# Reading a nanobody interface on a Phytophthora RxLR effector

A tryptophan on a surface helix is the most distinctive residue of this site: large, flat and aromatic, with charged and greasy neighbours close by. The target is an RxLR effector protein from Phytophthora, one of a family of proteins the pathogen delivers into plant cells. The binder is a nanobody.

Target sequence: MQPAFRRNVNTQDIRATPPNPSTHQASTAVLSKRPKDLFELWHEYQIGCGDLKAAKDFTAIERGANKFACSRRKVFWDVVASLVRSGFTSDAAIDKVYSVYGRQLSVSSILVALRADRKNGGHPRLRV

Starting nanobody: QVQLVESGGGLVQPGGSLRLSCAASGISIRYSVMGWYRQAPGKQRELVARSGFRGITIYADSVKGRFTISRDNDKSTVYLQMNSLKPEDTAVYYCNIRYLSSGGFSVKVSWGQGTQVTVSS

A model of the two together, with the target as the first chain:
Amino acid sequence: MQPAFRRNVNTQDIRATPPNPSTHQASTAVLSKRPKDLFELWHEYQIGCGDLKAAKDFTAIERGANKFACSRRKVFWDVVASLVRSGFTSDAAIDKVYSVYGRQLSVSSILVALRADRKNGGHPRLRV
Amino acid sequence: QVQLVESGGGLVQPGGSLRLSCAASGISIRYSVMGWYRQAPGKQRELVARSGFRGITIYADSVKGRFTISRDNDKSTVYLQMNSLKPEDTAVYYCNIRYLSSGGFSVKVSWGQGTQVTVSS
């Protein structure tokens, strides 16, 4: 059962104020800044983070408003999804990406490396 | 099977404080979205506070400045510190968690059973 912020409900869903809409804390279609690790990237994509909407649920307009950030992260989302489709759990897929590029690299450095490798068909250890 | 157990509710006088806890089992909460909701008699359940990872939090307007949500990933627990309580805060408080299934593709939501908070003279 998930009544939550689902529309409010007219009847004082959020606040002891007359109606409910804006206090419903609608999800915001923006990507978080500077994720700390690849697990945050994947979880934010799938389930969001706080008030930030899951990027997998962005509409075309929302993706356009976040075009460059979505484009940079898509290489990672696609690699994890491909590995999971071939039989990995998402945690194991993310660990495999880390094993290829090194856990010492920042998220942005790993994204750059993934994009560079995609130009050559993807890193051999990440291909399925 | 993710289970959530709330605790810390009770009867308190106006102006008092309570701290609610919600302990999760069966999952790490590190990358989950957790929240507190409340439902007063005759009213719909409403969001009180939500916590994502890295301190991304949201509060309902009626509790801002008085309530603080926090989490302890090592204990798989989320907290709601409630200060300056008012009779209008009387409700059953519920914890929920939104998380990924073990395969990493299904979003799941689980709710706790609720804990009563009563603010009364």

Numbering is sequential along each chain. The tryptophan is Trp42 of the target. Its helix also offers Phe39, Glu40, His43 and Ile47, and the loops on either side offer Ser32 to Asp37 and Gly48 to Leu52. In the starting model, the nanobody's CDR1 and CDR2 cover Glu40 and the loops, while CDR3 lies along Trp42 and Ile47.

All the structures and binding outcomes here come from computation; none has been measured. The incumbent is the leading design at each point, and every trial is compared with it.

## CDR1 and the tip of CDR3

Trial 1. Val33 sits in CDR1 of the starting design. What does V33I do?

Result: V33I leaves predicted binding about level, so the starting design remains the incumbent. Val33 rests against the target's Ile47 and Cys49, and Ile33 does the same after a small shift in pose. Both side chains are aliphatic and close in size, which probably explains the tie.

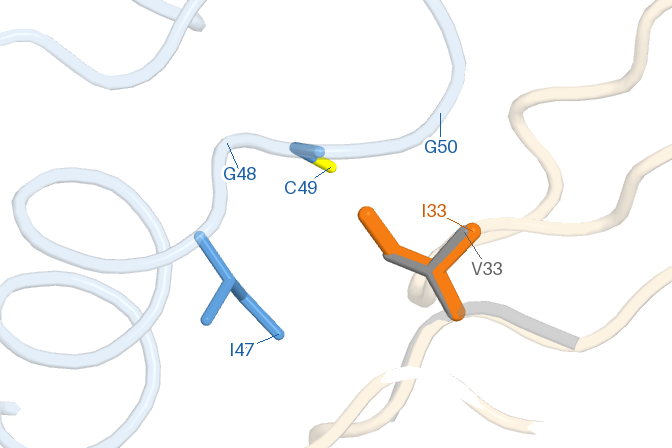
V33I, with the old side chain in gray, the new one in orange and target residues Ile47, Gly48, Cys49 and Gly50 in blue. Here and below, any dashes link polar atoms that lie close in one sampled model; a bond that most other predictions lack is treated as absent in the text.

Trial 2. Phe105 lies in CDR3. What follows from F105V?

Result: F105V is a better predicted binder and becomes the incumbent. Phe105 touches the target's Trp42, Ala81 and Val84; Val105 keeps only Val84. In the shifted pose, the backbone of the neighbouring Gly103 gains a hydrogen bond with the backbone of the target's Ser90. Perhaps the smaller side chain lets the loop settle closer here.

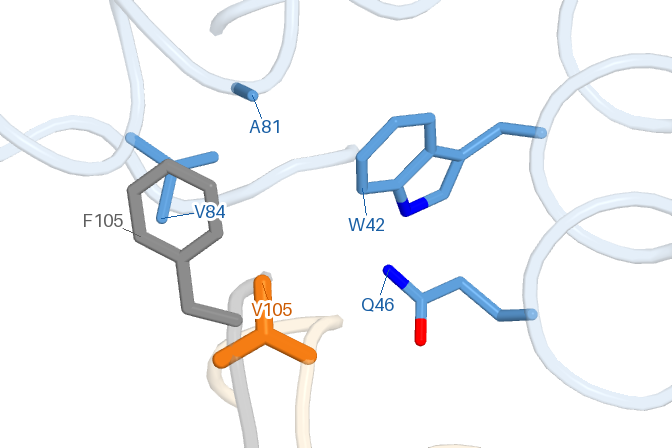
F105V beside target residues Trp42, Gln46, Ala81 and Val84.

## CDR2 over the helix end and the loops

Trial 3. Phe53 is in CDR2. How does the incumbent respond to F53S?

Result: F53S is predicted to weaken binding, and the incumbent stays. Phe53 lies against the target's Glu40 and Cys49, whereas Ser53 has only marginal contact with either. The binder's Val33 also loses Cys49. A small polar side chain probably gives up too much contact area.

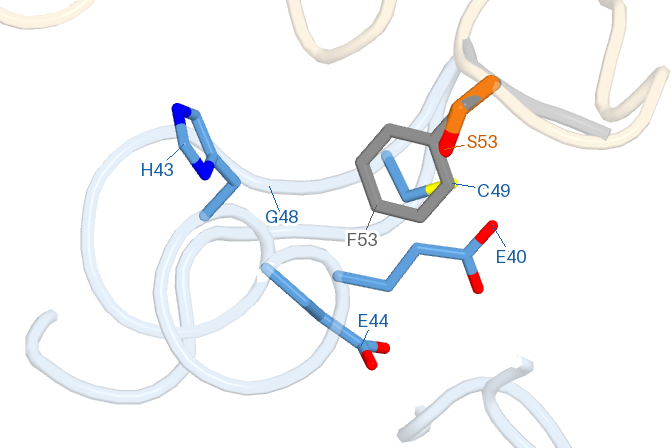
F53S beside target residues Glu40, His43, Glu44, Gly48 and Cys49.

Trial 4. Ile56 is also in CDR2. What does I56Y change?

Result: I56Y is predicted to stabilize the complex, and it is carried forward. Ile56 covers the target's Cys49 and Leu52. Tyr56 keeps both, adds Ser32, and hydrogen-bonds through its side chain to the backbone of Lys33. A salt bridge between the binder's Arg50 and the target's Asp51 disappears. Tyrosine's mix of aromatic ring and hydroxyl plausibly suits this loop, since isoleucine cannot form that hydrogen bond.

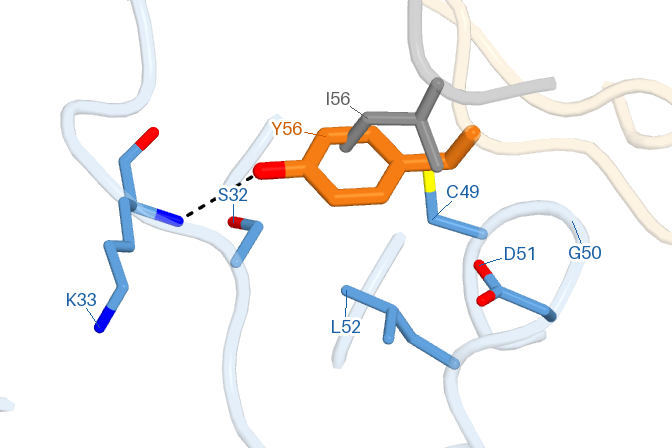
I56Y beside target residues Ser32, Lys33, Cys49, Gly50, Asp51 and Leu52.

## The base of CDR3, and CDR2 again

Trial 5. Arg98 is near the start of CDR3. Does R98K matter?

Result: no clear difference is predicted, and the incumbent stands. Arg98 touches the target's Ile47 and hydrogen-bonds to its backbone; Lys98 keeps the contact but loses the hydrogen bond. That bond may therefore contribute little, with the positive charge unchanged.

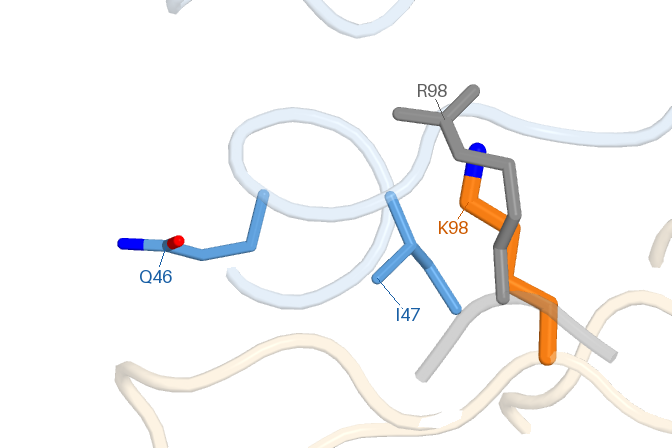
R98K beside target residues Gln46 and Ile47.

Trial 6. The incumbent still has Phe53. What does F53L do?

Result: F53L is a poorer predicted binder and is set aside. Leu53 keeps the target's Cys49 but loses Glu40. Elsewhere, Tyr56 loses its hydrogen bond to the backbone of Lys33, and the binder's Val107 loses Ile47. Leucine is greasy but lacks the flat ring, so hydrophobicity alone may not be enough here.

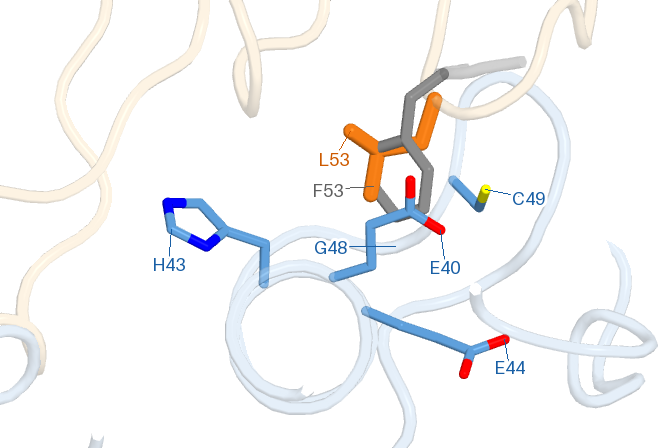
F53L beside target residues Glu40, His43, Glu44, Gly48 and Cys49.

## CDR3 beside the tryptophan

Trial 7. Tyr99 and Gly104 are both in CDR3. What happens when Y99R and G104Y are made together?

Result: the pair is predicted to weaken binding greatly, and the incumbent stays. Residue 99 has only slight contact with the target's Ile47 before and after. The backbone of Gly104 hydrogen-bonds to Trp42; with Tyr104 that bond is gone and little contact replaces it. Arg98 also loses Ile47. A bulky side chain at 104 may push the loop away, but this trial cannot separate the two substitutions.

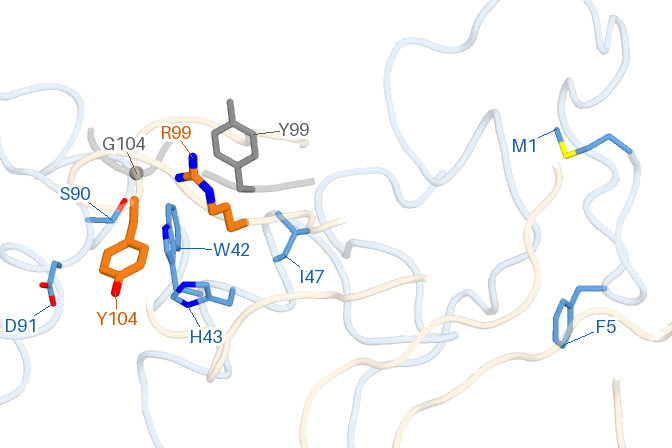
Y99R and G104Y beside target residues Met1, Phe5, Trp42, His43, Ile47, Ser90 and Asp91.

## The arginine of CDR2 and the tyrosine of CDR1

Trial 8. Arg54 is in CDR2. What is the effect of R54V?

Result: R54V comes out about even with the incumbent, which is kept. Arg54 forms a salt bridge with the target's Glu40, hydrogen-bonds to the backbone of Lys33 and Arg34, and touches Lys36. Val54 gives all that up for contact with Glu40 and Cys49. Phe53 meanwhile gains His43 and Glu44, and the backbone of Tyr56 gains a hydrogen bond with that of Asp51. The new contacts may offset the lost ones.

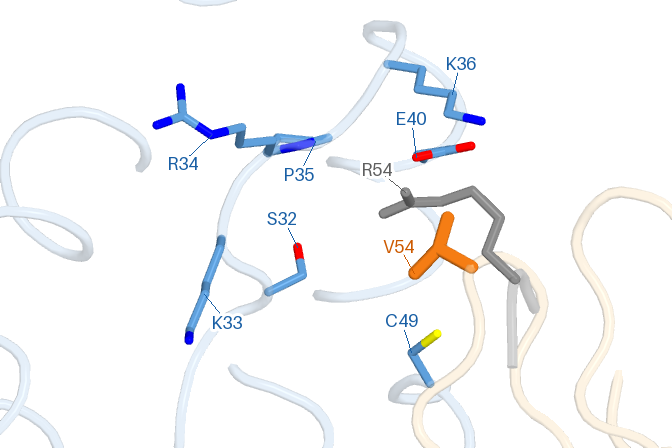
R54V beside target residues Ser32, Lys33, Arg34, Pro35, Lys36, Glu40 and Cys49.

Trial 9. Y31F in CDR1 is combined with Y56V in CDR2. What does the pair do?

Result: together they make a much poorer predicted binder, and the incumbent remains. Tyr31 hydrogen-bonds to the target's Asp37 and touches Phe39, Glu40 and His43; Phe31 keeps those three but loses Asp37. Val56 keeps Cys49 but loses Ser32, Leu52 and the hydrogen bond to the backbone of Lys33. Arg98 also loses its hydrogen bond to Ile47. Both substitutions remove a hydroxyl, a likely shared cost, though their shares cannot be divided.

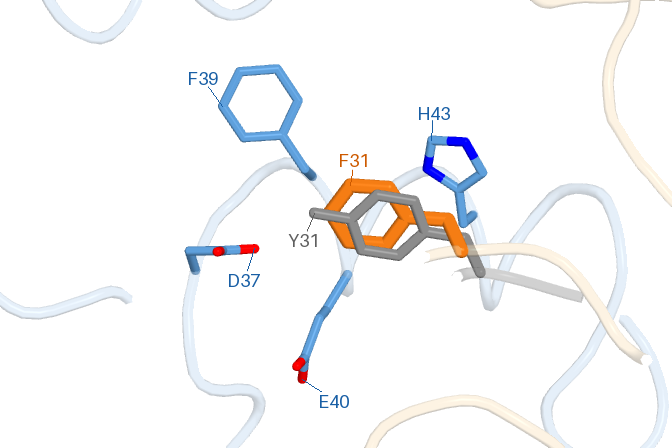
Y31F beside target residues Asp37, Phe39, Glu40 and His43.

Trial 10. Arg54 is substituted again, this time as R54S. How does it fare?

Result: R54S is predicted to bind about as well as the incumbent, which stays in place. The salt bridge with the target's Glu40 and the contacts around Lys33, Arg34 and Lys36 go; Ser54 makes a hydrogen bond to Glu40, and Phe53 gains His43. One polar link to Glu40 may make up for much of the loss.

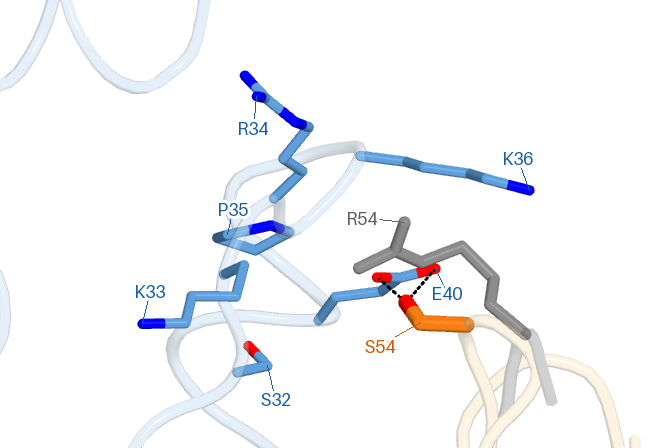
R54S beside target residues Ser32, Lys33, Arg34, Pro35, Lys36 and Glu40.

## The far end of CDR2, with CDR3

Trial 11. I58K in CDR2 is paired with G103T in CDR3. What does the pair do?

Result: the double substitution is a better predicted binder and becomes the incumbent. Ile58 and Lys58 both touch the target's Asp51, and residue 103 keeps its backbone hydrogen bond with Ser90. Arg54 loses its hydrogen bond to the backbone of Arg34, and Arg98 loses Ile47. A positive lysine should suit the negative aspartate better than isoleucine does, but the gain belongs to the pair.

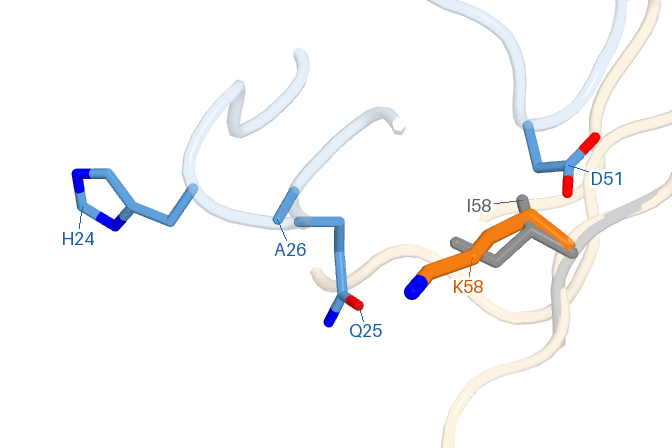
I58K beside target residues His24, Gln25, Ala26 and Asp51.

## CDR3 along the isoleucine

Trial 12. Tyr99 is now substituted alone, as Y99R. What changes?

Result: predicted binding is essentially unchanged, and the incumbent holds. Arg99, like Tyr99, only grazes the target's Ile47. Arg54 regains the backbone of Arg34 and the binder's Trp111 gains Pro18, while Val33 loses Cys49 and Leu100 loses Ile47. With so little contact at 99, a tie is unsurprising. It also suggests that G104Y carried most of the cost in trial 7, although the incumbent has changed since.

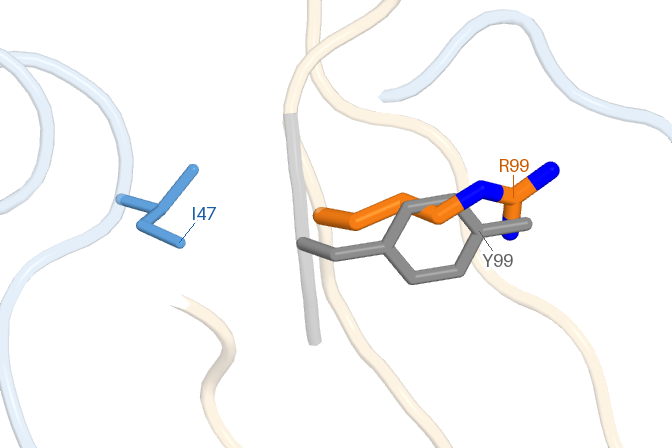
Y99R beside target residue Ile47.

Trial 13. What does Y99L do at the same position?

Result: Y99L is predicted to destabilize the complex severely, and the incumbent stays. The model gives no reliable placement for this variant, so there are no new contacts to read. Tyr99's slight contact with the target's Ile47 does not explain so large a drop.

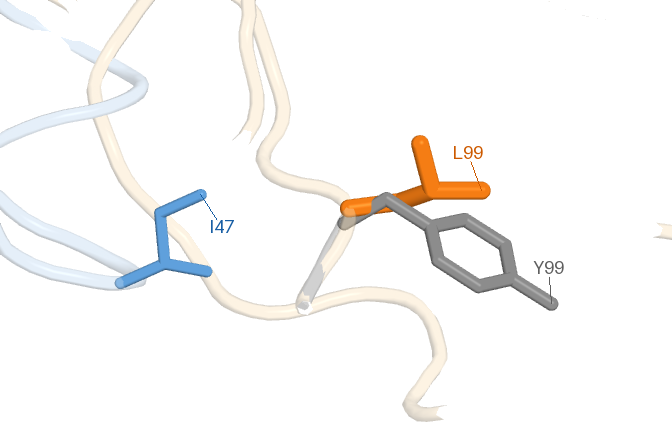
Y99L, laid onto the earlier design's pose, beside target residue Ile47.

Trial 14. G104S and V107T are made together in CDR3. How does the pair fare?

Result: the pair is a poorer predicted binder, and the incumbent remains. Ser104 loses the backbone hydrogen bond to the target's Trp42 and settles on nothing else. Thr107 still touches Ile47, as Val107 does. The backbone bond between Thr103 and Ser90 is lost, though Arg98 regains Ile47. Even a small side chain at 104 may disturb the loop, but V107T could share the blame.

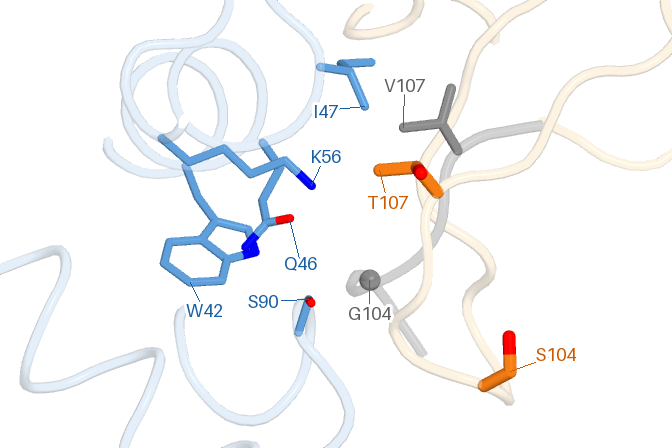
G104S and V107T beside target residues Trp42, Gln46, Ile47, Lys56 and Ser90.

## CDR2 and CDR3 over the helix

Trial 15. F53I in CDR2 is joined by L100K in CDR3. What is the outcome?

Result: the pair is predicted to weaken binding drastically, and the incumbent is kept. Phe53 covers the target's Glu40 and Cys49; Leu100 covers His43, Gln46 and Ile47. Neither replacement can be placed with confidence. Lysine's charge is a likely poor match for Ile47, but the pair cannot be untangled.

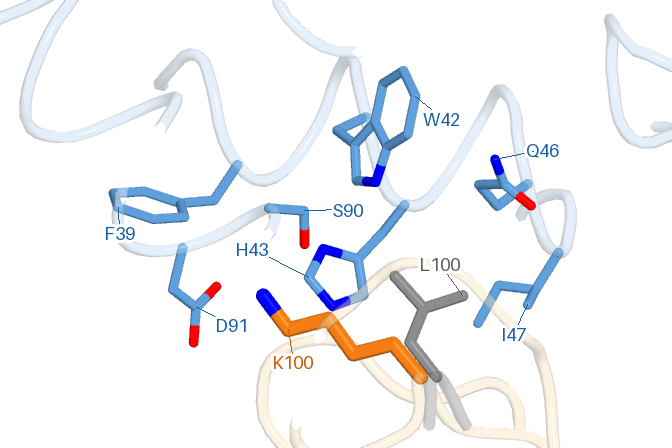
L100K, laid onto the earlier design's pose, beside target residues Phe39, Trp42, His43, Gln46, Ile47, Ser90 and Asp91.

Trial 16. What does F53Y do?

Result: F53Y is a poorer predicted binder, so Phe53 stays. Tyr53 keeps both the target's Glu40 and Cys49, and Arg54 even regains its hydrogen bond to the backbone of Arg34. The contacts do not explain the loss.

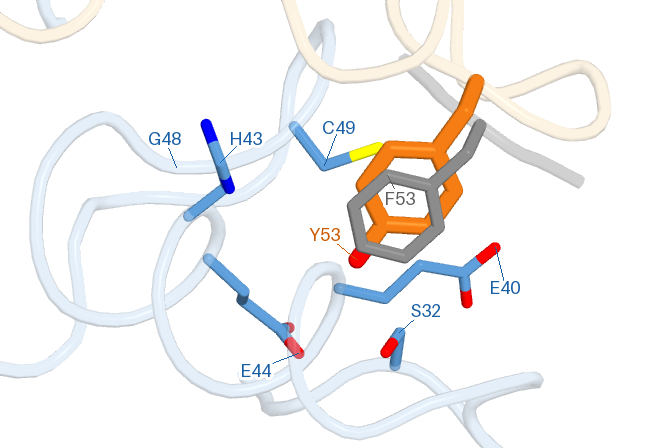
F53Y beside target residues Ser32, Glu40, His43, Glu44, Gly48 and Cys49.

Trial 17. F53S returns, now on the current incumbent. Does it behave as in trial 3?

Result: this time F53S is predicted to be about level, and the incumbent is retained. Ser53 loses Cys49 but hydrogen-bonds to the target's Glu40, a bond absent in trial 3. That bond may offset the lost ring contact.

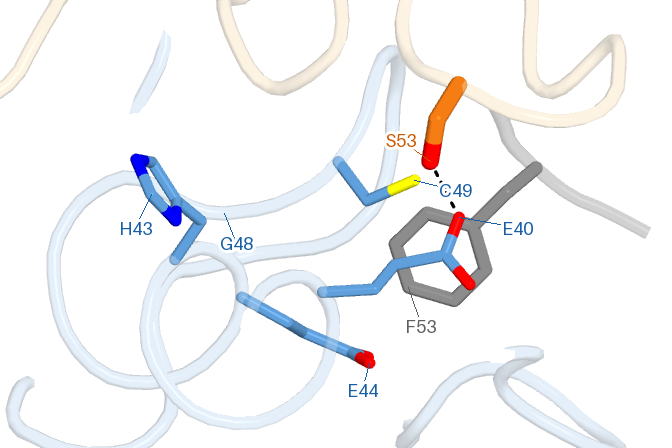
F53S beside target residues Glu40, His43, Glu44, Gly48 and Cys49.

## The whole interface

The overall best is the design from trial 11, which carries F105V, I56Y, I58K and G103T. It is a much better predicted binder than the starting design.

Final nanobody: QVQLVESGGGLVQPGGSLRLSCAASGISIRYSVMGWYRQAPGKQRELVARSGFRGYTKYADSVKGRFTISRDNDKSTVYLQMNSLKPEDTAVYYCNIRYLSSTGVSVKVSWGQGTQVTVSS

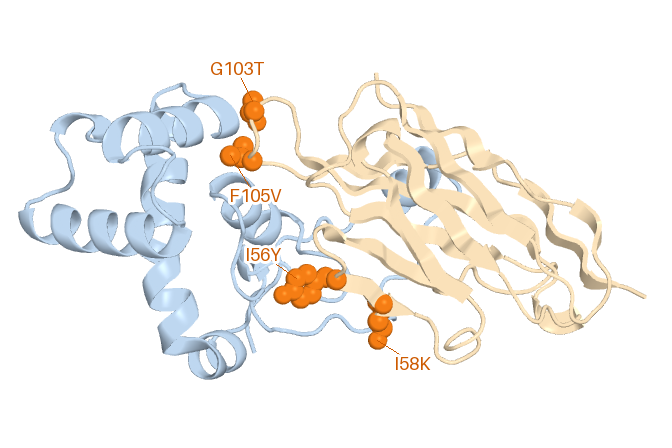
The whole final complex, with the target in pale blue, the binder in pale orange and the side chains that differ from the start as orange spheres.

## What this target wants from a binder

The predictions favor a tyrosine at 56, where a ring and a hydroxyl meet the loop around Lys33, Cys49 and Leu52. They favor phenylalanine at 53 over leucine or tyrosine; serine there loses once and ties once, so its standing depends on the rest of the design.

Along CDR3, they favor valine over phenylalanine at 105, near Val84. Glycine at 104 looks worth keeping, because both pairs that replace it lose the backbone hydrogen bond to Trp42 and score as poorer binders. Lysine at 58, facing Asp51, and threonine at 103 are favored together, not separately proven.

Some positions are forgiving: valine or isoleucine at 33, arginine or lysine at 98, and arginine, valine or serine at 54. Position 99 accepts tyrosine or arginine but not leucine, for no visible reason.

The main things to avoid are side chains at 104 and the loss of tyrosine at 56. Removing the hydroxyl at 31 or placing a charge at 100 against Ile47 also looks risky, but each was tried only alongside another substitution.